Nanobody replacements against an archaeal thioredoxin-like protein

The target is a thioredoxin-like fold domain-containing protein from a Heimdallarchaeota archaeon, possibly a single domain of it: MKKPKVEVFSPVGVCGCSFATWIDNVWDILMKYKDYLEIESLTSDSSRAHKLGVGGQTVVINGESIPVFLLEQTLLKLLGKTLPIGDVL

The starting nanobody, numbered sequentially along the chain, is: EVQLVESGGGLVQAGGSLGLSCSASGLTLSLNINGWYRQAPGKQREFVARIKFSGKTEYADTVKGRFTISRDNAKNTVYLQMNSLKPEDTAVYYCSSSDLNMRDYWGQGTLVTVSS

This is the structural model for those sequences.
């Protein structure tokens, strides 16, 4: 089975507290499952961002934007067919 | 080439204090999540403290209230201030840095010995 691919899109030329807090939250979740995921960091001006039609502060799984508050449950559903919930941490 | 170099380790009596430093070259610490881990002889490496992208800090329960992580972005250095040291804190302390692609970088470690 291939690891799920998680693409994290960062803003270009935008620095601010909202991005730092957002990326902290994303990183906290992804770190729990990093051995079971393929994680790629991209910018909002990348060709991949344009192809998907997404901007910065976006997490994409299977071509869909996933808000941070749904990220962990989305990952658990993708991984739950191969891992018990309490096993990874 | 990326290098993380820890310093400040040594021998200290229980109840004492010690400050560790980690200087980085080849990467910018403020763009990463930085942390300290420790490994006592015969045990697994364990998390001690981290400072995240926002500057928010987290600590292992065993060190909370006694240890403080901080970062000086101008010096590209992360610190661990250790107070109220116990013999159980004896370990090799490793500096770590993790980027947004989950690539991990480690220092060589610095030995801290806390005598009773």
């Amino acid at each position: 089975m291939k690891k799920p691919k998680v693409e994290v899109f960062s803003p270009v030329g935008v620095c601010g507290c909202s991005f730092a807090t957002w990326i902290d939250n994303v990183w906290d979740i992804l770190m729990k499952y990093k051995d079971y995921l393929e994680i790629e960091s991209l910018t909002s001006d990348s060709s991949r961002a344009h192809k998907l039609g997404v901007g910065g502060q976006t997490v994409v799984i299977n071509g869909e934007s996933i808000p941070v508050f749904l990220l962990e449950q989305t990952l658990l559903k993708l991984l739950g067919k191969t891992l018990p919930i309490g096993d990874v941490l | 080439e990326v290098q993380l170099v820890e310093s400040g380790g040594g021998l200290v009596q229980a109840g004492g204090s010690l400050g560790l430093s980690c200087s980085a070259s080849g990467l910018t610490l403020s763009l990463n999540i930085n942390g300290w881990y420790r490994q006592a002889p015969g045990k697994q490496r364990e998390f001690v403290a981290r400072i995240k992208f926002s500057g928010k800090t987290e600590y292992a329960d065993t060190v909370k209230g006694r240890f403080t992580i901080s970062r000086d972005n101008a010096k590209n250095t992360v610190y661990l201030q250790m107070n109220s040291l116990k013999p159980e804190d004896t370990a090799v302390y490793y500096c770590s840095s993790s980027d947004l692609n989950m690539r991990d970088y480690w220092g060589q470690g610095t030995l801290v010995t806390v005598s009773s």

All structures and binding outcomes here are computed, not measured.

The first candidate puts asparagine in place of Phe53 and arginine in place of Ser54, in the nanobody's CDR2. Phe53 lies against the target's Ile23, Asp24 and Trp27, while Ser54 touches Ala20 and hydrogen-bonds to Asp24. This variant is predicted to bind far worse than the starting design, which remains the reference. No reliable complex emerges; lost aromatic packing or crowding by arginine could be responsible.

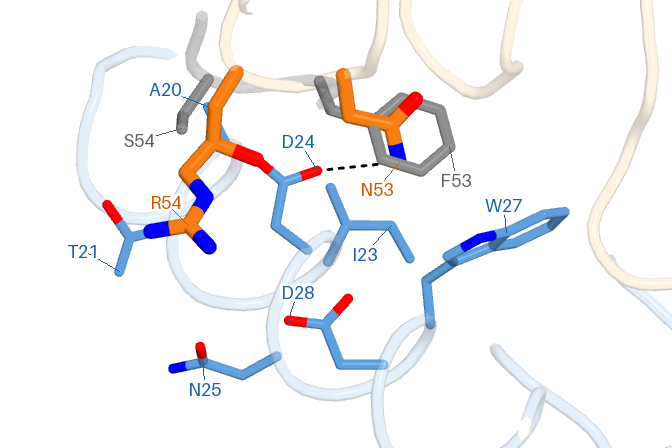
Asn53 and Arg54 near the target's Ala20, Ile23, Asp24 and Trp27, with old side chains gray, new ones orange and target residues blue. These views use one predicted model apiece and draw its polar contacts as dashes; a bond that most other predictions lack is treated as absent in the text.

Next comes glycine in place of Ser98, a CDR3 residue that only grazes the target's Trp27. Predicted binding holds about level, and the reference stays. Glycine grazes the same ring, so the serine probably contributes little at this stage.

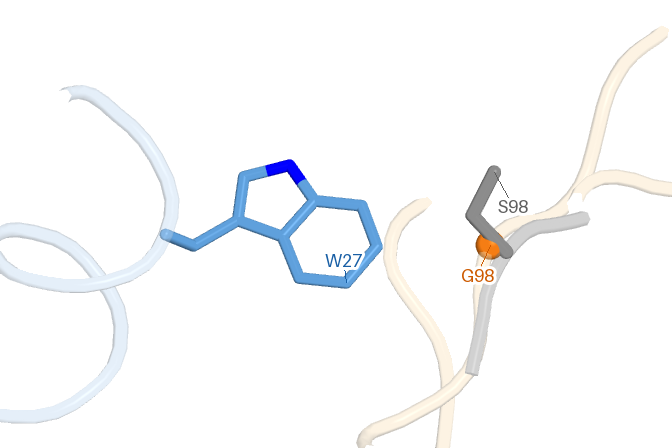
Glycine in place of Ser98, beside the target's Trp27.

Glycine in place of Ser54 removes a side chain that touches the target's Ala20 and hydrogen-bonds to Asp24. The nanobody is expected to be a weaker binder, so serine stays. The backbone bond to Asp24 survives and the nanobody's Asn101 picks up Glu40, but both side-chain contacts go. A small hydroxyl seems well suited to this carboxylate.

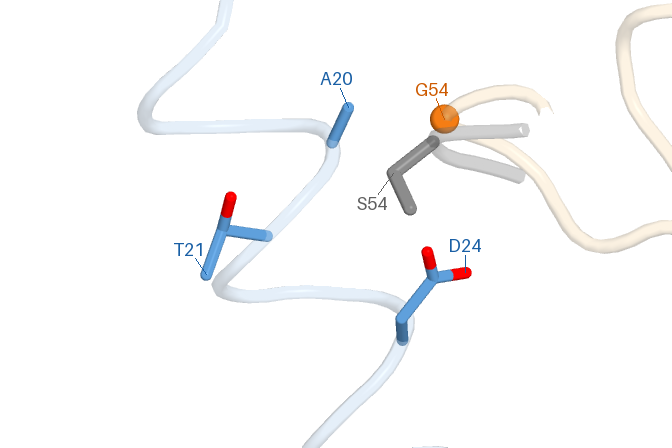
Glycine in place of Ser54, with the target's Ala20, Thr21 and Asp24.

Asparagine in place of Lys56 changes a CDR2 residue that just brushes the target's Asp24. The variant is modelled as about as good a binder as the reference and is not adopted. Asparagine is equally peripheral, suggesting that the lysine's charge does little here.

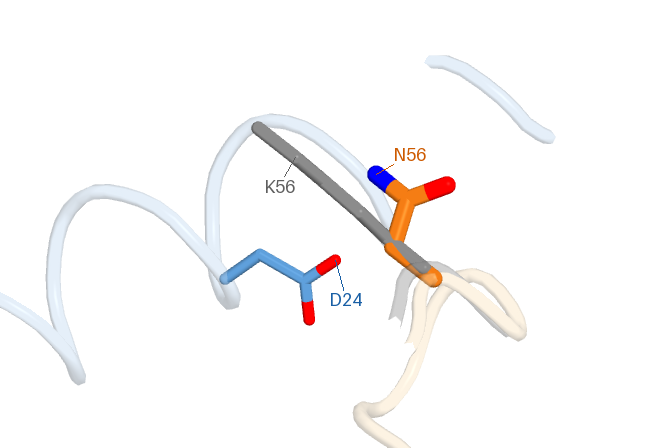
Asparagine in place of Lys56, near the target's Asp24.

In CDR1, tyrosine goes in place of Ile33, which rests on the target's Trp27. Computed binding is essentially unchanged, and isoleucine stays. Tyrosine keeps Trp27, reaches Met31 and hydrogen-bonds to Asp28, so additional contacts need not bring an advantage.

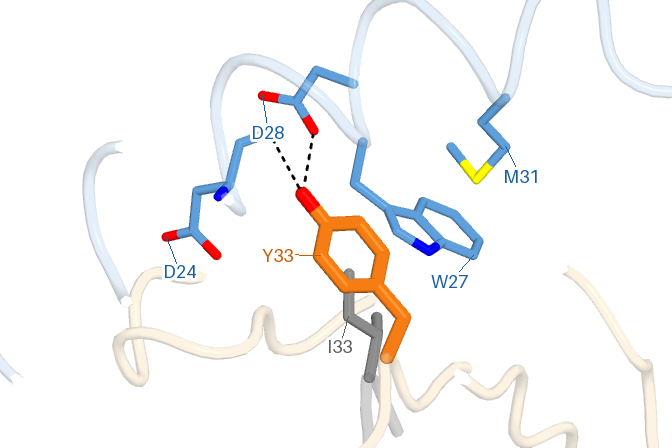
Tyrosine in place of Ile33, with the target's Trp27, Asp28 and Met31.

Serine in place of Phe53 takes away the ring lying against the target's Ile23, Asp24 and Trp27. The predicted result is a far poorer binder, which is dropped. The model finds no dependable placement after this single replacement, pointing to the ring as a hydrophobic anchor on the target's helix.

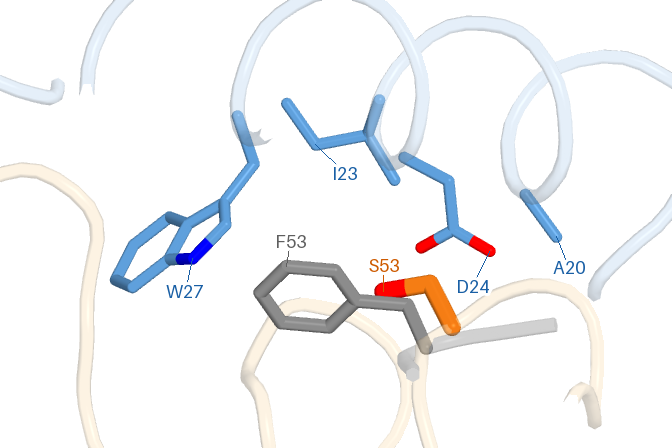
Serine in place of Phe53, with the target's Ile23, Asp24 and Trp27.

The next candidate combines leucine in place of Ile33, on the target's Trp27, with threonine in place of Asn101, which hydrogen-bonds to the backbone of the target's Ser41. Predicted binding strengthens, and this becomes the reference. Leucine still meets Trp27, while threonine rests against Ser41 without that hydrogen bond. A closer fit at either site is plausible, but the two cannot be separated.

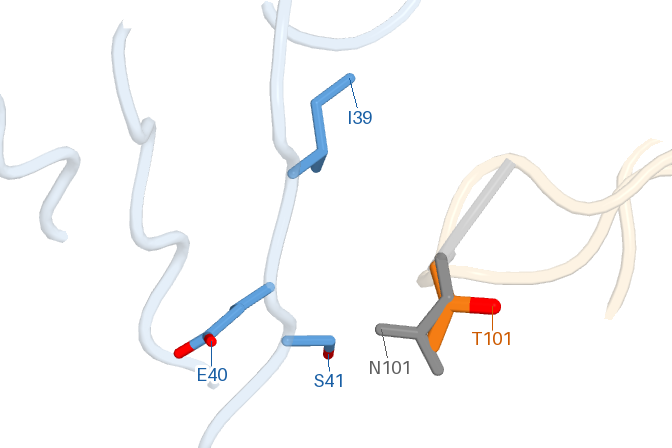
Threonine in place of Asn101, beside the target's Ile39, Glu40 and Ser41.

Glycine in place of Lys52 is paired with asparagine in place of Thr101. The lysine touches the target's Asp24 and forms a salt bridge with Asp28; the threonine contacts Ser41. This nanobody is expected to bind much more weakly, and is set aside with no credible pose. Since Asn101 is tolerated in the starting design, losing the positive charge beside the aspartates is the likelier cause.

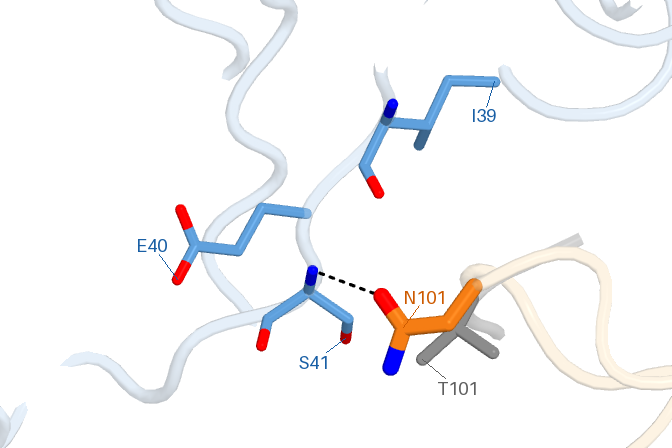
Asparagine in place of Thr101, beside the target's Ile39, Glu40 and Ser41.

Alanine in place of Phe53 and isoleucine in place of Ser54 alter the pair that covers the target's Ala20, Ile23 and Trp27 and bonds to Asp24. The variant is modelled as far worse than the reference, which stands. Its position on the target is uncertain, consistent with losing both the ring and the hydroxyl.

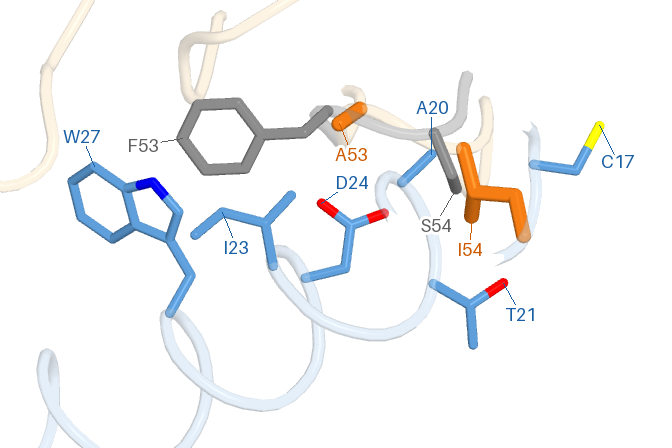
Ala53 and Ile54, with the target's Ala20, Ile23, Asp24 and Trp27.

Phenylalanine goes in place of Met102, the CDR3 residue lying among the target's Trp27, Leu30, Met31 and Ile39. Computed binding improves, making this the new reference. The ring keeps those contacts and adds Val8, Ile23 and Val26, apparently filling the hydrophobic pocket between helix and sheet more completely. The nanobody's Ser98 also gains a hydrogen bond to Trp27, and Leu100 a backbone bond to Ser41.

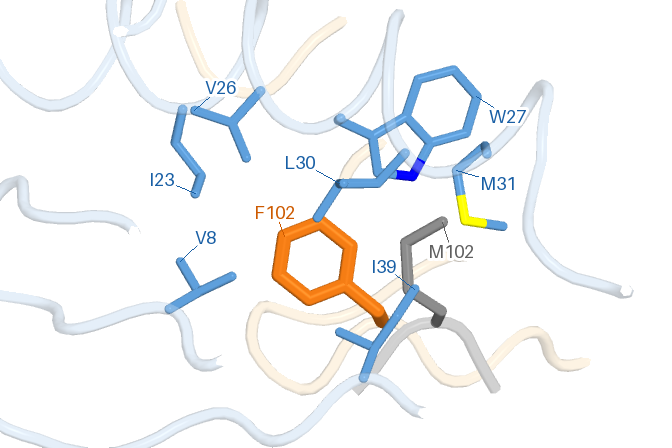
Phenylalanine in place of Met102, among the target's Val8, Ile23, Val26, Trp27, Leu30, Met31 and Ile39.

Another candidate has phenylalanine in place of Leu100, which touches the target's Phe19 and Ile23 and bonds to Ser41, and methionine in place of the pocket-filling Phe102. It is predicted to be a weaker binder and is not kept. Phe100 retains Phe19 and Ile23 without the Ser41 bond, and Met102 falls short of Val8, Ile23 and Val26. Undoing the previous gain may be explanation enough.

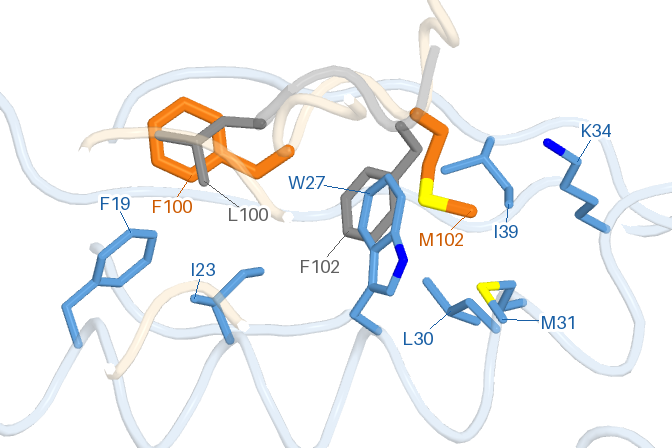
Phe100 and Met102, with the target's Phe19, Ile23, Trp27, Leu30 and Ile39.

Threonine in place of Leu100 shortens the side chain facing the target's Phe19 and Ile23. The variant is modelled as a better binder and takes over as the reference. Threonine keeps only Ile23, giving up Phe19 and the backbone bond to Ser41, while the nanobody's Phe53 regains side-chain contact with Asp24. These contacts do not readily explain the gain.

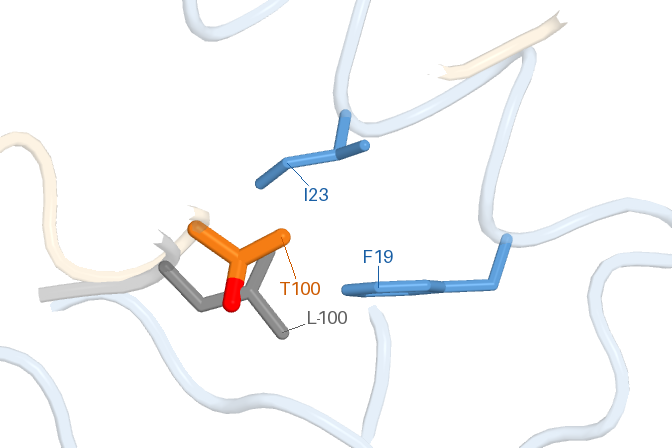
Threonine in place of Leu100, with the target's Phe19 and Ile23.

Phenylalanine in place of Leu33, on the target's Trp27, comes with glutamate in place of Ser54, a hydrogen-bond partner of Asp24. Predicted binding falls steeply, and neither is retained. No convincing complex forms. Tyrosine was tolerated earlier at position 33, so suspicion falls on putting a carboxylate beside Asp24.

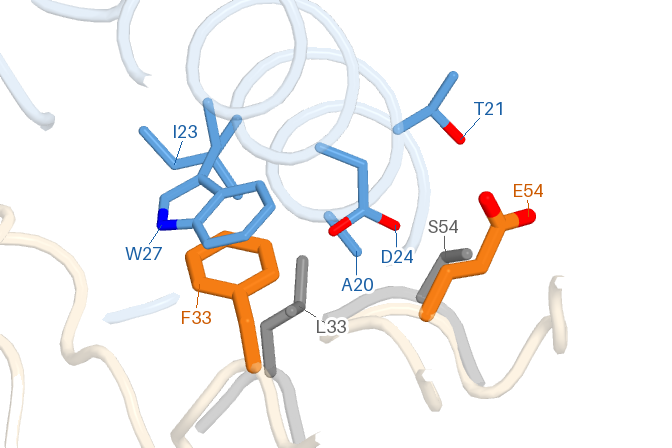
Phe33 and Glu54, with the target's Ala20, Asp24 and Trp27.

Tryptophan in place of Leu33, again on the target's Trp27, is combined with glutamine in place of Asp104, which forms a salt bridge with the target's Lys34. The nanobody is expected to bind less well, so the reference holds. Trp33 spreads onto Ile23 and hydrogen-bonds to Asp24, while the nanobody's Phe53 shifts from Asp24 and Trp27 toward Phe19 and Ala20. Ser98 loses its bond to Trp27, and Gln104 touches the target's Met31 instead of Lys34. Either the displacement or the missing salt bridge could be costly.

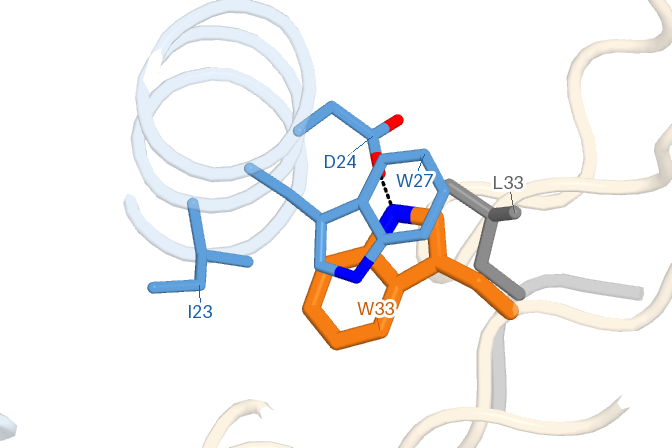
Tryptophan in place of Leu33, with the target's Ile23, Asp24 and Trp27.

Glycine now goes in place of both Phe53, against the target's Ile23, Asp24 and Trp27, and Thr101, against Ser41. The variant is predicted to be far inferior and is discarded. It has no trustworthy pose, much as when serine alone displaced the ring; looser loops may add to the damage.

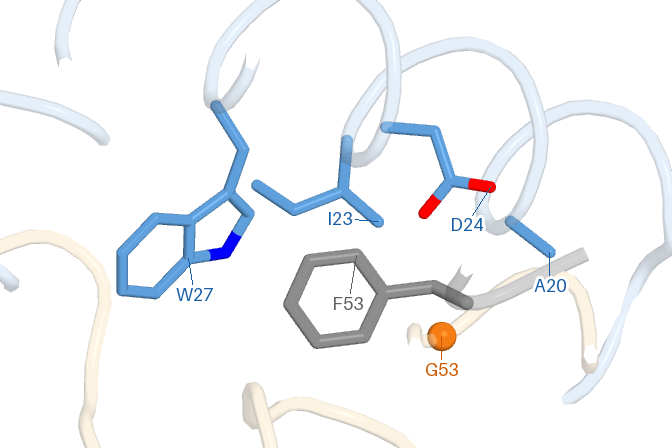
Glycine in place of Phe53, with the target's Ile23, Asp24 and Trp27.

Histidine in place of Ser54 and asparagine in place of Ser98 change the hydroxyls bonded to the target's Asp24 and Trp27, respectively. Computed binding drops sharply, leaving the reference unchanged. The model cannot settle on a complex. Both sites may be short of room, although neither replacement is tested alone.

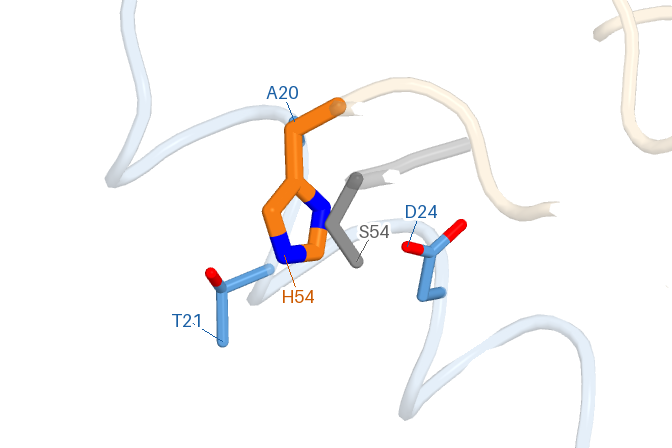
Histidine in place of Ser54, with the target's Ala20, Thr21 and Asp24.

Leucine in place of Arg50, a CDR2 residue leaning on the target's Trp27, accompanies tyrosine in place of Phe102 in the pocket. This is expected to be a much weaker binder and is not carried forward. No clear binding mode appears. Burying a hydroxyl among nonpolar residues could be responsible, as could removing arginine from the tryptophan's side.

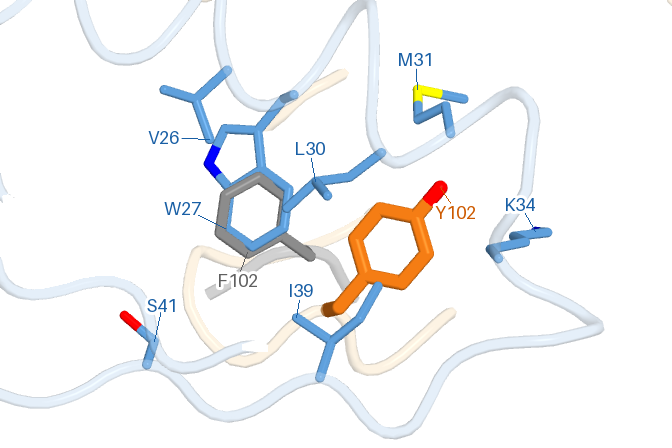
Tyrosine in place of Phe102, with the target's Val26, Trp27, Leu30, Met31 and Ile39.

Tyrosine in place of Phe53 adds just a hydroxyl to the ring against the target's Ile23, Asp24 and Trp27. The variant is modelled as far worse, and phenylalanine stays. Tyrosine keeps Ile23 and the backbone bond to Asp24, but leaves Trp27 for Phe19 and Ala20, and the nanobody's Phe102 loses Val26. The site seems to need the size and nonpolar tip of phenylalanine.

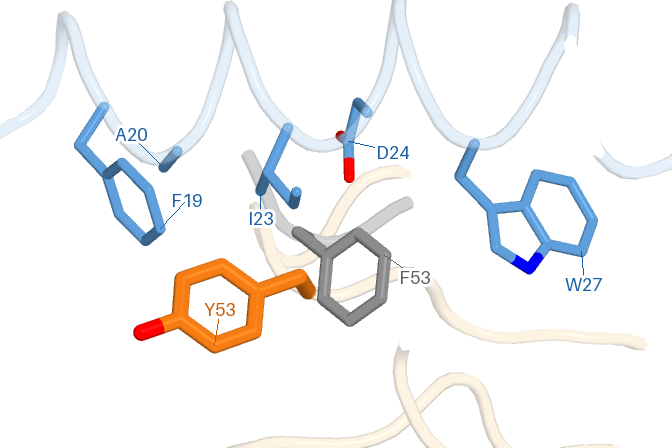
Tyrosine in place of Phe53, with the target's Phe19, Ala20, Ile23, Asp24 and Trp27.

Valine in place of Leu33, on the target's Trp27, is paired with methionine in place of Thr100, on Ile23. Predicted binding weakens, and the reference is retained. Valine still meets Trp27, while methionine extends to Val8, Val26 and Trp27. The nanobody's Phe102 loses Val8 and picks up Lys34, and Ser98 leaves Trp27. Methionine may be competing for the pocket, though valine could share the blame.

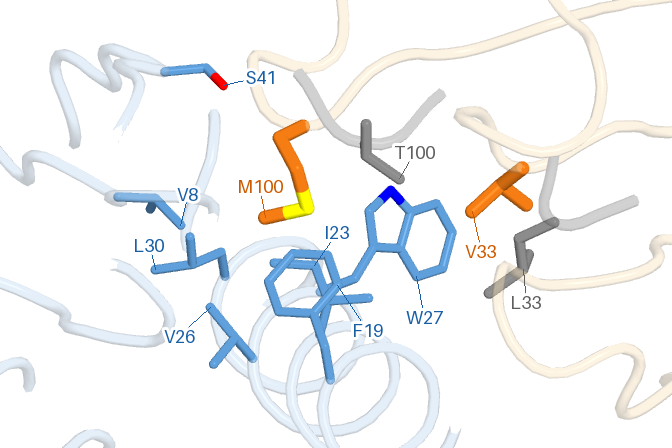
Met100 and Val33, with the target's Val8, Ile23, Val26 and Trp27.

The best design overall carries Leu33, Thr100, Thr101 and Phe102. It has a confidently modelled interface and is predicted to bind far better than the starting nanobody: EVQLVESGGGLVQAGGSLGLSCSASGLTLSLNLNGWYRQAPGKQREFVARIKFSGKTEYADTVKGRFTISRDNAKNTVYLQMNSLKPEDTAVYYCSSSDTTFRDYWGQGTLVTVSS

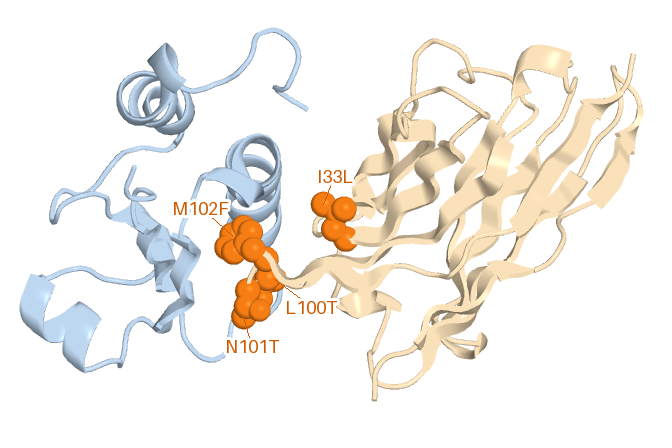
The final complex, with the target pale blue, the nanobody pale orange and side chains that differ from the start as orange spheres.

The predictions favor a binder built on two phenylalanines. Phe102 fills the target's pocket lined by Val8, Ile23, Val26, Trp27, Leu30, Met31 and Ile39, and Phe53 covers the helix at Ile23 and Trp27. The binder's Leu33, Arg50 and Ser98 also surround that central tryptophan. Beside the pocket, the predictions favor compact threonine at position 100, while Thr101 is supported only together with Leu33.

Around this core, the favored designs meet the target's Asp24 with the small hydroxyl of Ser54, Asp28 with the positive Lys52, and Lys34 with the negative Asp104, though neither salt bridge is tested alone. The binder's position 56 appears to matter little. The predictions argue against shrinking Phe53 or adding a hydroxyl to it, and against removing the side chain of Ser54. Less firmly, because the replacements come in pairs, they discourage bulky or acidic residues at 54, tyrosine at 102, and large side chains at 33 or 100 that displace the two rings.